# Fitting a nanobody to the helices and loops of an ArsR-family regulator

The site on this ArsR-family transcriptional regulator from Actinomycetes poses a problem of mixed chemistry. Glycines and alanines offer little side chain to grip, while leucines lie among polar and charged groups that are costly to take out of water. A binder has to fit closely over the nonpolar parts and supply partners for the polar groups it covers. The effects reported here come from a structure prediction model, so both structures and outcomes are computed and may differ from real binding.

Target sequence: MTLRSPADEAPRACDGGLTRAFAFLGKRWNGMLLGTLGQGPAGFAELARALPGISESVLSDRLGELARVGLVSRTVREGPPLGVSYELTERGAALLPALDALARWAHENLPAGGCR

Starting nanobody (VHH), 124 residues: QVQLQESGGGLVQPGSSLRLSCAASGFTFSKYAMHWVRQAPGKGPEWVSSIGGKFPYINYATSVKGRFSISRDNPSKTLYLQMNSLRPEDSAVYYCARLLNQGFYGGDIEIEYRGQGTQVTVSS

Numbering is sequential along each chain and follows no antibody scheme. In the starting model, the binder's Ala33 and His35 in CDR1 and Gln102 in CDR3 hydrogen-bond to target Gln39, and its Tyr32 lies over target Gly40 and Pro41 in the same loop. Binder Lys31 and Lys54 form salt bridges with target Glu87. Phe55 in CDR2 covers the target's Leu88, Thr89, Glu90 and Ala93, and Phe104 in CDR3 rests against its Gly35, Leu99, Asp100 and Ala103.

Each variant is made from the best design so far, called the template, and is compared with it.

## CDR3 and CDR1 around target Gly35 to Pro41

Should Gln102→Met be made, recognition of the target is predicted to continue essentially unaltered. The CDR3 glutamine lies against target Gln39 and hydrogen-bonds to it, whereas methionine only grazes that residue. This hydrogen bond appears to add little, perhaps because water serves the amide about as well. The starting design remains the template.

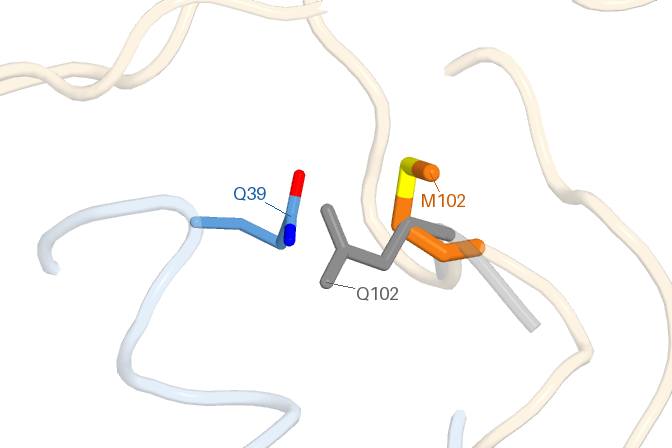
Gln102→Met beside target Gln39, with the old side chain in gray, the new one in orange and the target in blue. Dashes in these pictures mark polar contacts in a single prediction; the text goes by what most predictions agree on, which may be fewer bonds.

When Leu99→Gln/Tyr105→Pro is introduced into the template, predicted binding declines sharply. Beforehand, binder Leu99 brushes target Gln39 and binder Tyr105 leans on target Gly35. The variant cannot be placed reliably on the target, so there are no new contacts to interpret. Proline restricts the backbone and may distort CDR3, but its effect cannot be separated from that of the glutamine. Neither is kept.

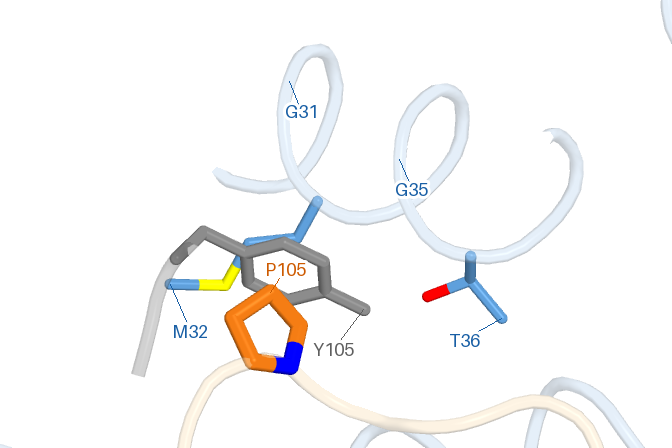
Tyr105→Pro with target Gly31, Met32, Gly35 and Thr36.

Relative to the template, Tyr105→Ser seems in the model to leave complex formation unaffected. The tyrosine's contact with target Gly35 gives way to a serine contact with target Met32. At this stage the aromatic ring looks dispensable, although removing it brings no advantage, and the template retains it.

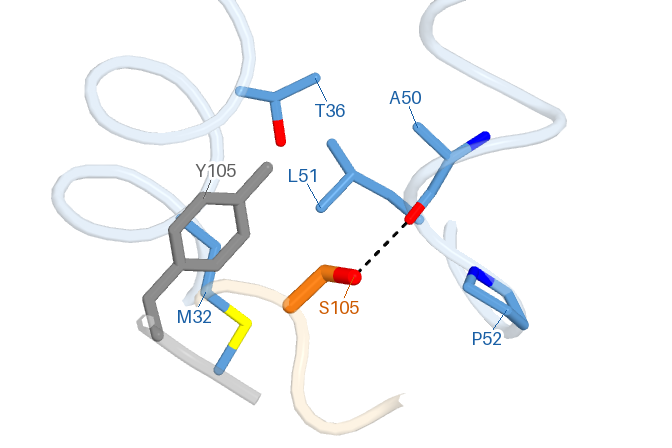
Tyr105→Ser, with the old binder laid onto the new pose, near target Met32, Thr36, Ala50, Leu51 and Pro52.

It is the Tyr32→Leu variant that is assessed next, and its predicted binding is far weaker than the template's. The CDR1 tyrosine spreads its ring over target Gly40 and Pro41 and hydrogen-bonds to the Pro41 backbone. With leucine, the model finds no dependable arrangement of the complex. Aromatic faces pair well with proline rings, and leucine has neither a flat face nor a hydroxyl, so either loss could contribute. Tyr32 stays.

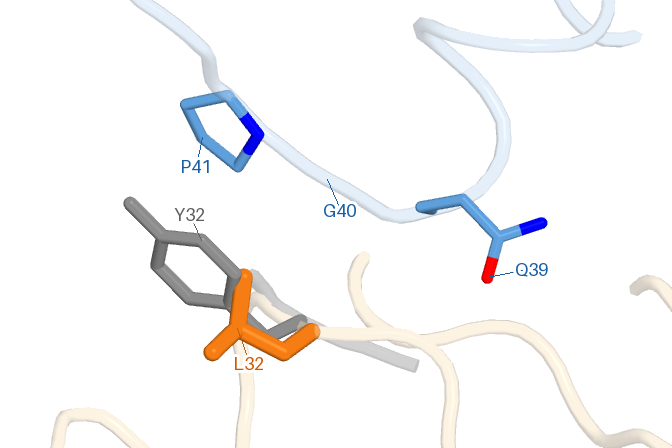
Tyr32→Leu with target Gln39, Gly40 and Pro41.

After Gln102→Ser/Gly103→Ile, the binder is expected to bind more tightly. Serine settles against target Gly35 in place of the glutamine's contact with target Gln39. Isoleucine lightly touches Gln39, where glycine had no consistent partner, and binder Phe104 now reaches target Leu96. A smaller residue followed by a less flexible one may seat CDR3 more closely, though neither substitution can be credited alone. Both enter the template.

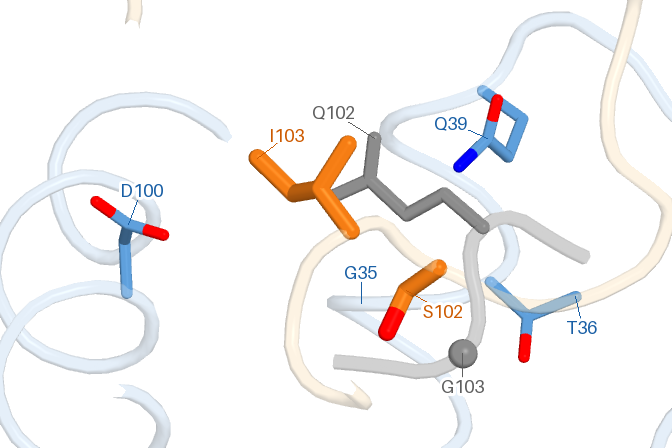
Gln102→Ser/Gly103→Ile with target Gly35, Thr36, Gln39 and Asp100.

## Along the CDR3 loop

Should Leu100→Ser be made, recognition of the target is expected to deteriorate. The leucine rests on target Arg49 and Ala50, while serine makes no lasting contact. The hydrogen bond from binder Tyr32 to the backbone of target Pro41 also disappears. Serine is probably too short to reach this helix, and losing that support may disturb CDR1. The substitution is dropped.

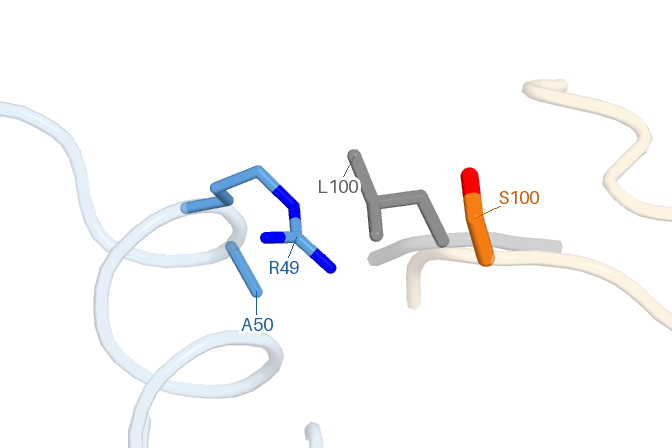
Leu100→Ser with target Arg49 and Ala50.

When Ile103→His/Gly107→Asn is introduced, computed binding holds steady. Histidine skims target Gln39 just as isoleucine does, and binder position 107 has no stable target contact with either residue. This suggests that position 103 does not strictly need an aliphatic side chain. The template is unchanged.

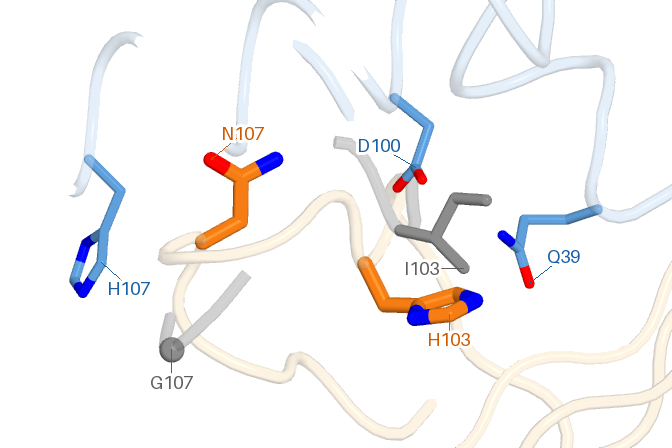
Ile103→His/Gly107→Asn with target Gln39, Asp100 and His107.

Relative to the template, Leu99→Asn is predicted to leave complex formation about the same. The binder leucine's glancing contact with target Gln39 becomes a backbone hydrogen bond, and the backbone of binder Leu100 bonds to Gln39 as well. Binder Glu112 no longer sits close to the like-charged target Glu46, but Leu100 loses its contact with target Ala50. The gains and the loss may offset each other, and the asparagine is not adopted.

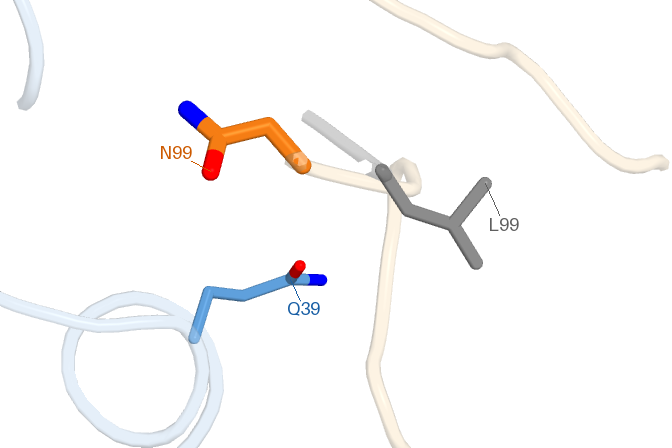
Leu99→Asn with target Gln39.

## CDR2 and the residues facing target Gln39

For the Phe55→His/Asn101→Leu variant, modelled binding is weaker than that of the template. Phenylalanine covers target Leu88, Glu90 and Ala93, whereas histidine shifts along the helix to Ala93, Ala94 and Pro97. In CDR3, position 101 trades a backbone hydrogen bond to target Gln39 for contact with target Thr36. Binder Tyr57 replaces Phe104 against target Leu96, and binder Leu100 leaves target Ala50. Both loops seem to be displaced, and either substitution could be responsible. Neither is carried forward.

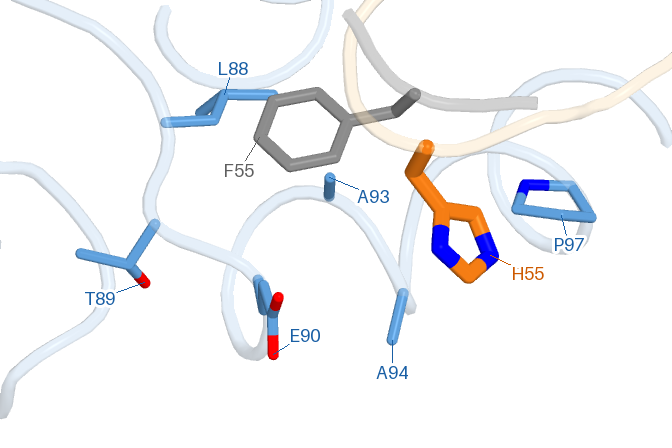
Phe55→His with target Leu88, Thr89, Glu90, Ala93, Ala94 and Pro97.

After Asn59→Gln/Leu99→Pro, the binder is predicted to bind much more loosely. In CDR2, glutamine keeps the asparagine's hydrogen bond to target Asp100, presses against that residue and also bonds to target Arg104. Proline meets target Gln39 more fully than leucine does, and binder Tyr105 gains contact with target Ala103. These contacts do not explain the decline. Proline may strain the base of CDR3, but it is not tested alone. The pair is set aside.

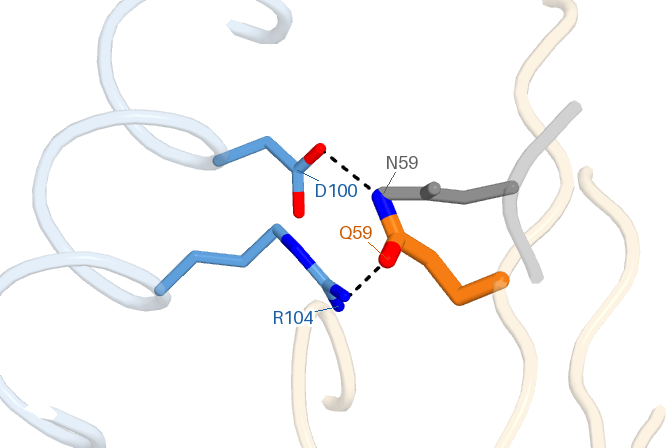
Asn59→Gln with target Asp100 and Arg104.

Should His35→Gln be made, recognition is predicted to deteriorate severely. The histidine hydrogen-bonds to target Gln39, while glutamine finds no steady partner on the target. Binder Tyr32 loses its bond to target Pro41, and binder Leu100 loses target Ala50. A new contact between binder Ile103 and target Leu96 does not compensate, nor does the separation of binder Glu112 from target Glu46. The rigid ring probably holds a hydrogen-bonding atom in a position that the flexible amide cannot maintain. His35 stays.

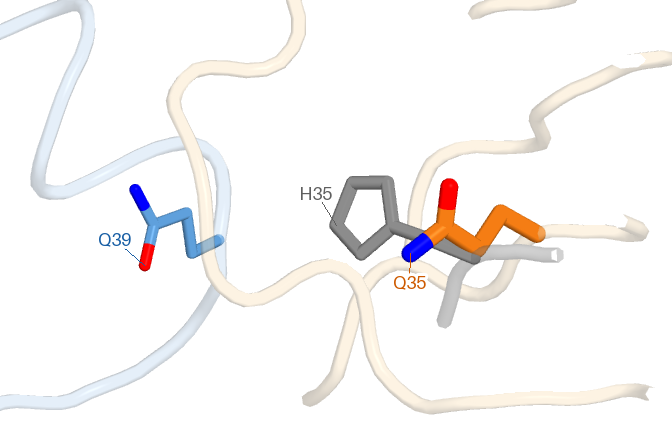
His35→Gln with target Gln39.

When Phe55→Lys is introduced, predicted binding declines. Lysine gives up target Leu88 and Glu90 and lies against Ala93 and Ala94, forming no salt bridge with the glutamate. Binder Lys54 also meets Ala93, and binder Tyr57 again takes over target Leu96 from Phe104. The resemblance to the His55 variant suggests that a broad nonpolar ring helps keep CDR2 in register at the start of this helix. The template keeps phenylalanine.

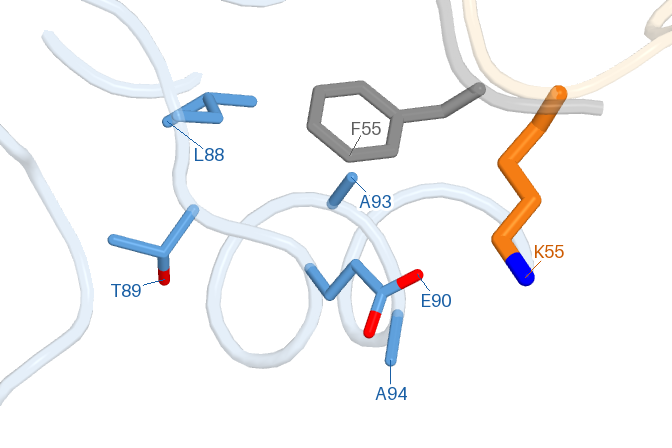
Phe55→Lys with target Leu88, Thr89, Glu90, Ala93 and Ala94.

## CDR3 and the charged edges of the site

Relative to the template, Leu100→Arg seems in the model to favor complex formation. Arginine preserves the contact with target Ala50, although it brings a positive charge near target Arg49. Further along CDR3, Ile103 gains a backbone-to-backbone hydrogen bond with target Gly35, and the backbone of Tyr105 bonds to target Asp100. The arginine's long stem may supply the reach that serine lacks, with better seating of the loop outweighing the repulsion. This variant becomes the template.

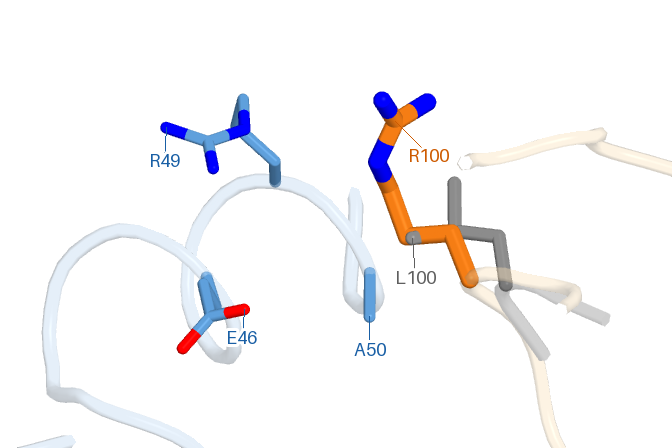
Leu100→Arg with target Glu46, Arg49 and Ala50.

It is Tyr105→Pro alone that is assessed here, and its computed binding is weaker than the template's. The tyrosine now lies against target Arg104 and His107, with its backbone bonded to target Asp100. Proline retains only the Arg104 contact. It has no backbone NH to donate, which plausibly accounts for the lost bond. That reading fits the earlier tolerance of serine, although serine was tried on a different template. Proline is not kept.

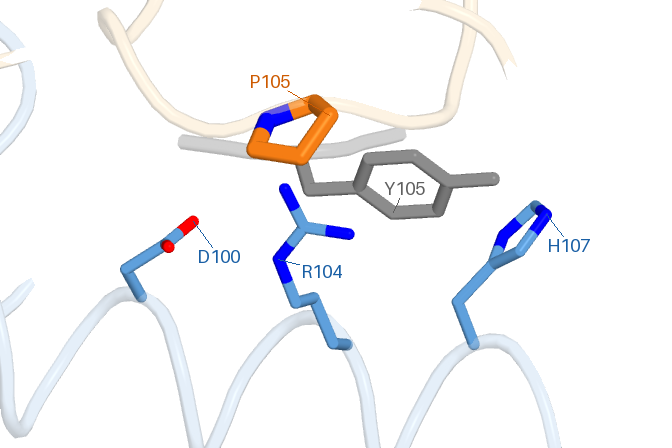
Tyr105→Pro with target Asp100, Arg104 and His107.

After Glu110→Ile, the binder is expected to bind much as before. Neither side chain engages the target consistently. Binder Ile103 moves against target Gln39, while binder Ser102 loses its backbone bond to that residue and binder Phe55 loses target Leu88. The charge at position 110 appears to matter little, and the template stays as it is.

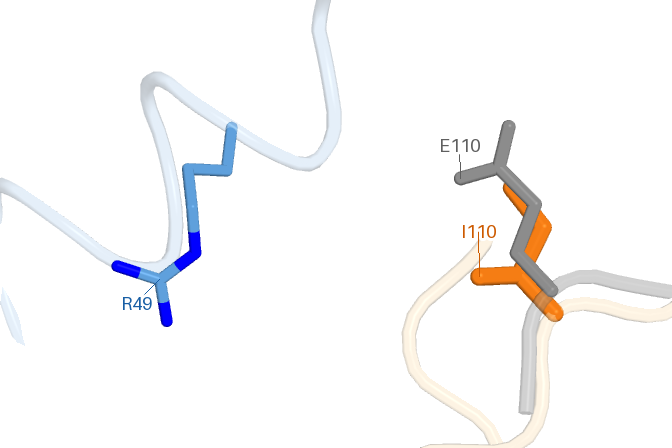
Glu110→Ile with target Arg49.

## Across CDR1, CDR2 and CDR3

Should Ala33→Val be made, modelled recognition deteriorates greatly. Like alanine, valine sits against target Gln39 and shares a backbone-to-backbone hydrogen bond with it. The losses lie elsewhere: binder Tyr57 leaves target Asp100, binder Asn59 no longer bonds to target Arg104, and the backbone of binder Asn101 releases Gln39. The branched side chain may act as a wedge in a space suited to a methyl group, shifting the neighboring loops. Ala33 stays.

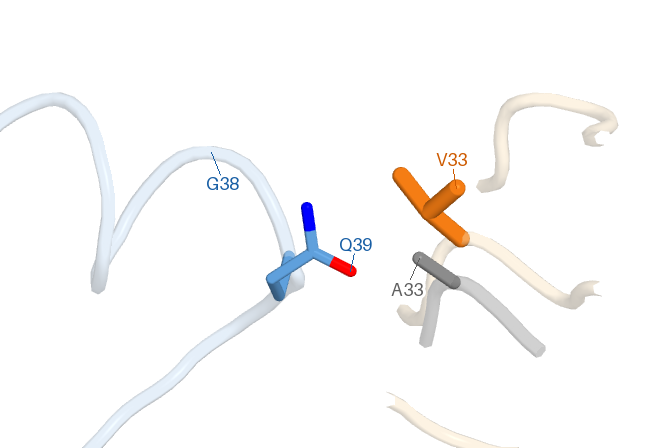
Ala33→Val with target Gly38 and Gln39.

When Phe55→Tyr/Tyr105→Pro is introduced, binding is predicted to decline. The new tyrosine in CDR2 holds target Ala93 but loses Leu88, Thr89 and Glu90. Proline again keeps target Arg104 while giving up His107 and the bond to Asp100, and binder Ile103 closes on target Gln39. Proline alone already sets this template back, so the cost of the added hydroxyl at position 55 is uncertain. Neither substitution is retained.

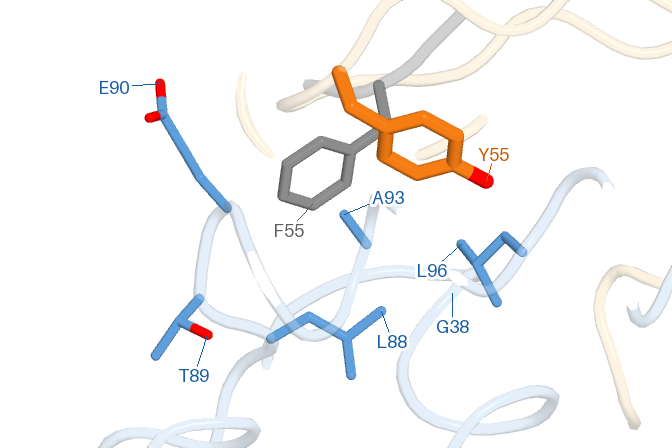
Phe55→Tyr with target Gly38, Leu88, Thr89, Glu90, Ala93 and Leu96.

Relative to the template, Asn101→Tyr is predicted to strongly disfavor complex formation. The asparagine's backbone bonds to target Gln39, whereas tyrosine reaches to target Ala50, touching it and bonding to its backbone. Binder Ser102 and Ile103 lose their backbone bonds to target Gln39 and Gly35, respectively, and binder Tyr57 leaves target Asp100. The large ring seems to win its new contact by pulling CDR3 out of place. The template keeps Asn101.

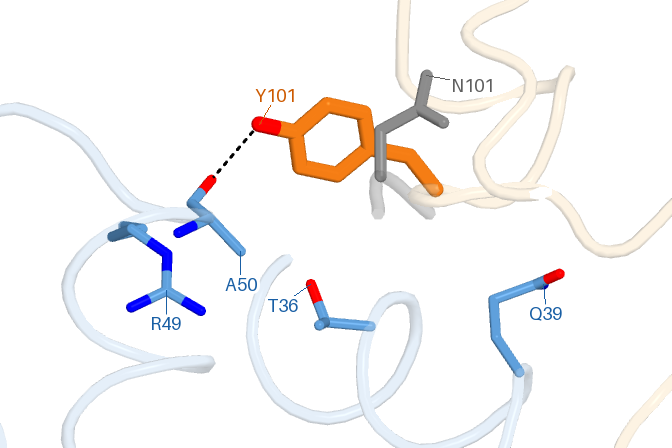
Asn101→Tyr with target Thr36, Gln39, Arg49 and Ala50.

For the Ile109→Leu variant, expected binding is weaker than that of the template. Neither isomer makes a stable target contact, yet binder Tyr57 parts from target Asp100 and binder Ser102 loses its backbone bond to target Gln39. Direct contacts offer no explanation, though side-chain branching here may help shape CDR3. Isoleucine is retained.

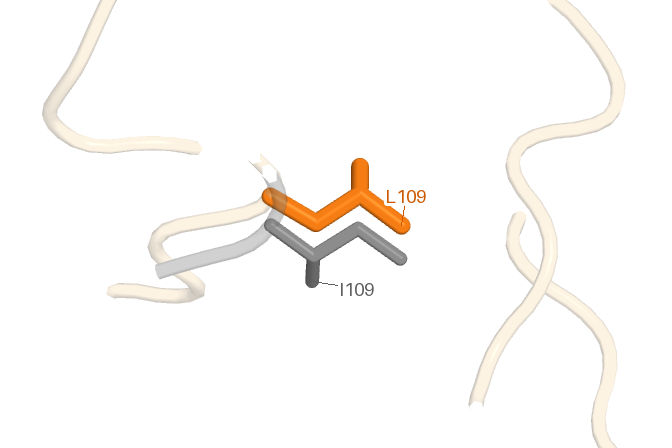
Ile109→Leu, with no target residue close enough to be drawn.

## The whole interface

The best design overall carries Leu100→Arg/Gln102→Ser/Gly103→Ile. It is predicted to bind far better than the starting nanobody, and its interface is modelled with moderate confidence.

Final sequence: QVQLQESGGGLVQPGSSLRLSCAASGFTFSKYAMHWVRQAPGKGPEWVSSIGGKFPYINYATSVKGRFSISRDNPSKTLYLQMNSLRPEDSAVYYCARLRNSIFYGGDIEIEYRGQGTQVTVSS

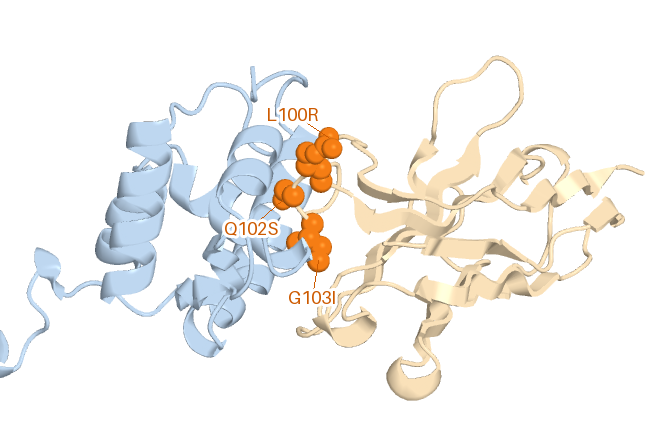
The whole final complex, with the target in pale blue, the binder in pale orange and the side chains that differ from the start as orange spheres.

The predictions favor a binder organized around target Gln39 and its loop. In CDR1, that means tyrosine at 32 over target Gly40 and Pro41, a small alanine at 33, and histidine at 35 as a hydrogen-bond partner. In CDR2, they favor phenylalanine at 55 against target Leu88 to Glu90 and Ala93. The salt bridges from binder Lys31 and Lys54 to target Glu87 persist, and binder Phe104 rests on target Leu96 and Leu99, but no variant tests these binder positions.

In CDR3, the predictions favor a side chain at 100 long enough to reach target Ala50, with arginine the best of those tried. They also favor Asn101 followed by the Ser102 and Ile103 pair, whose backbones bond to target Gln39 and Gly35, along with a free backbone NH at 105 and isoleucine at 109. Binder positions 103, 107 and 110 accept the alternatives tried on the improved templates with little effect.

The changes to avoid, on these predictions, are added bulk at binder positions 33 or 101, loss of the rings at 32, 35 or 55, a short side chain at 100, and proline at 105 and possibly at 99. A new local contact is not enough to recommend a substitution, because the modelled interface appears to depend on all three loops staying seated together.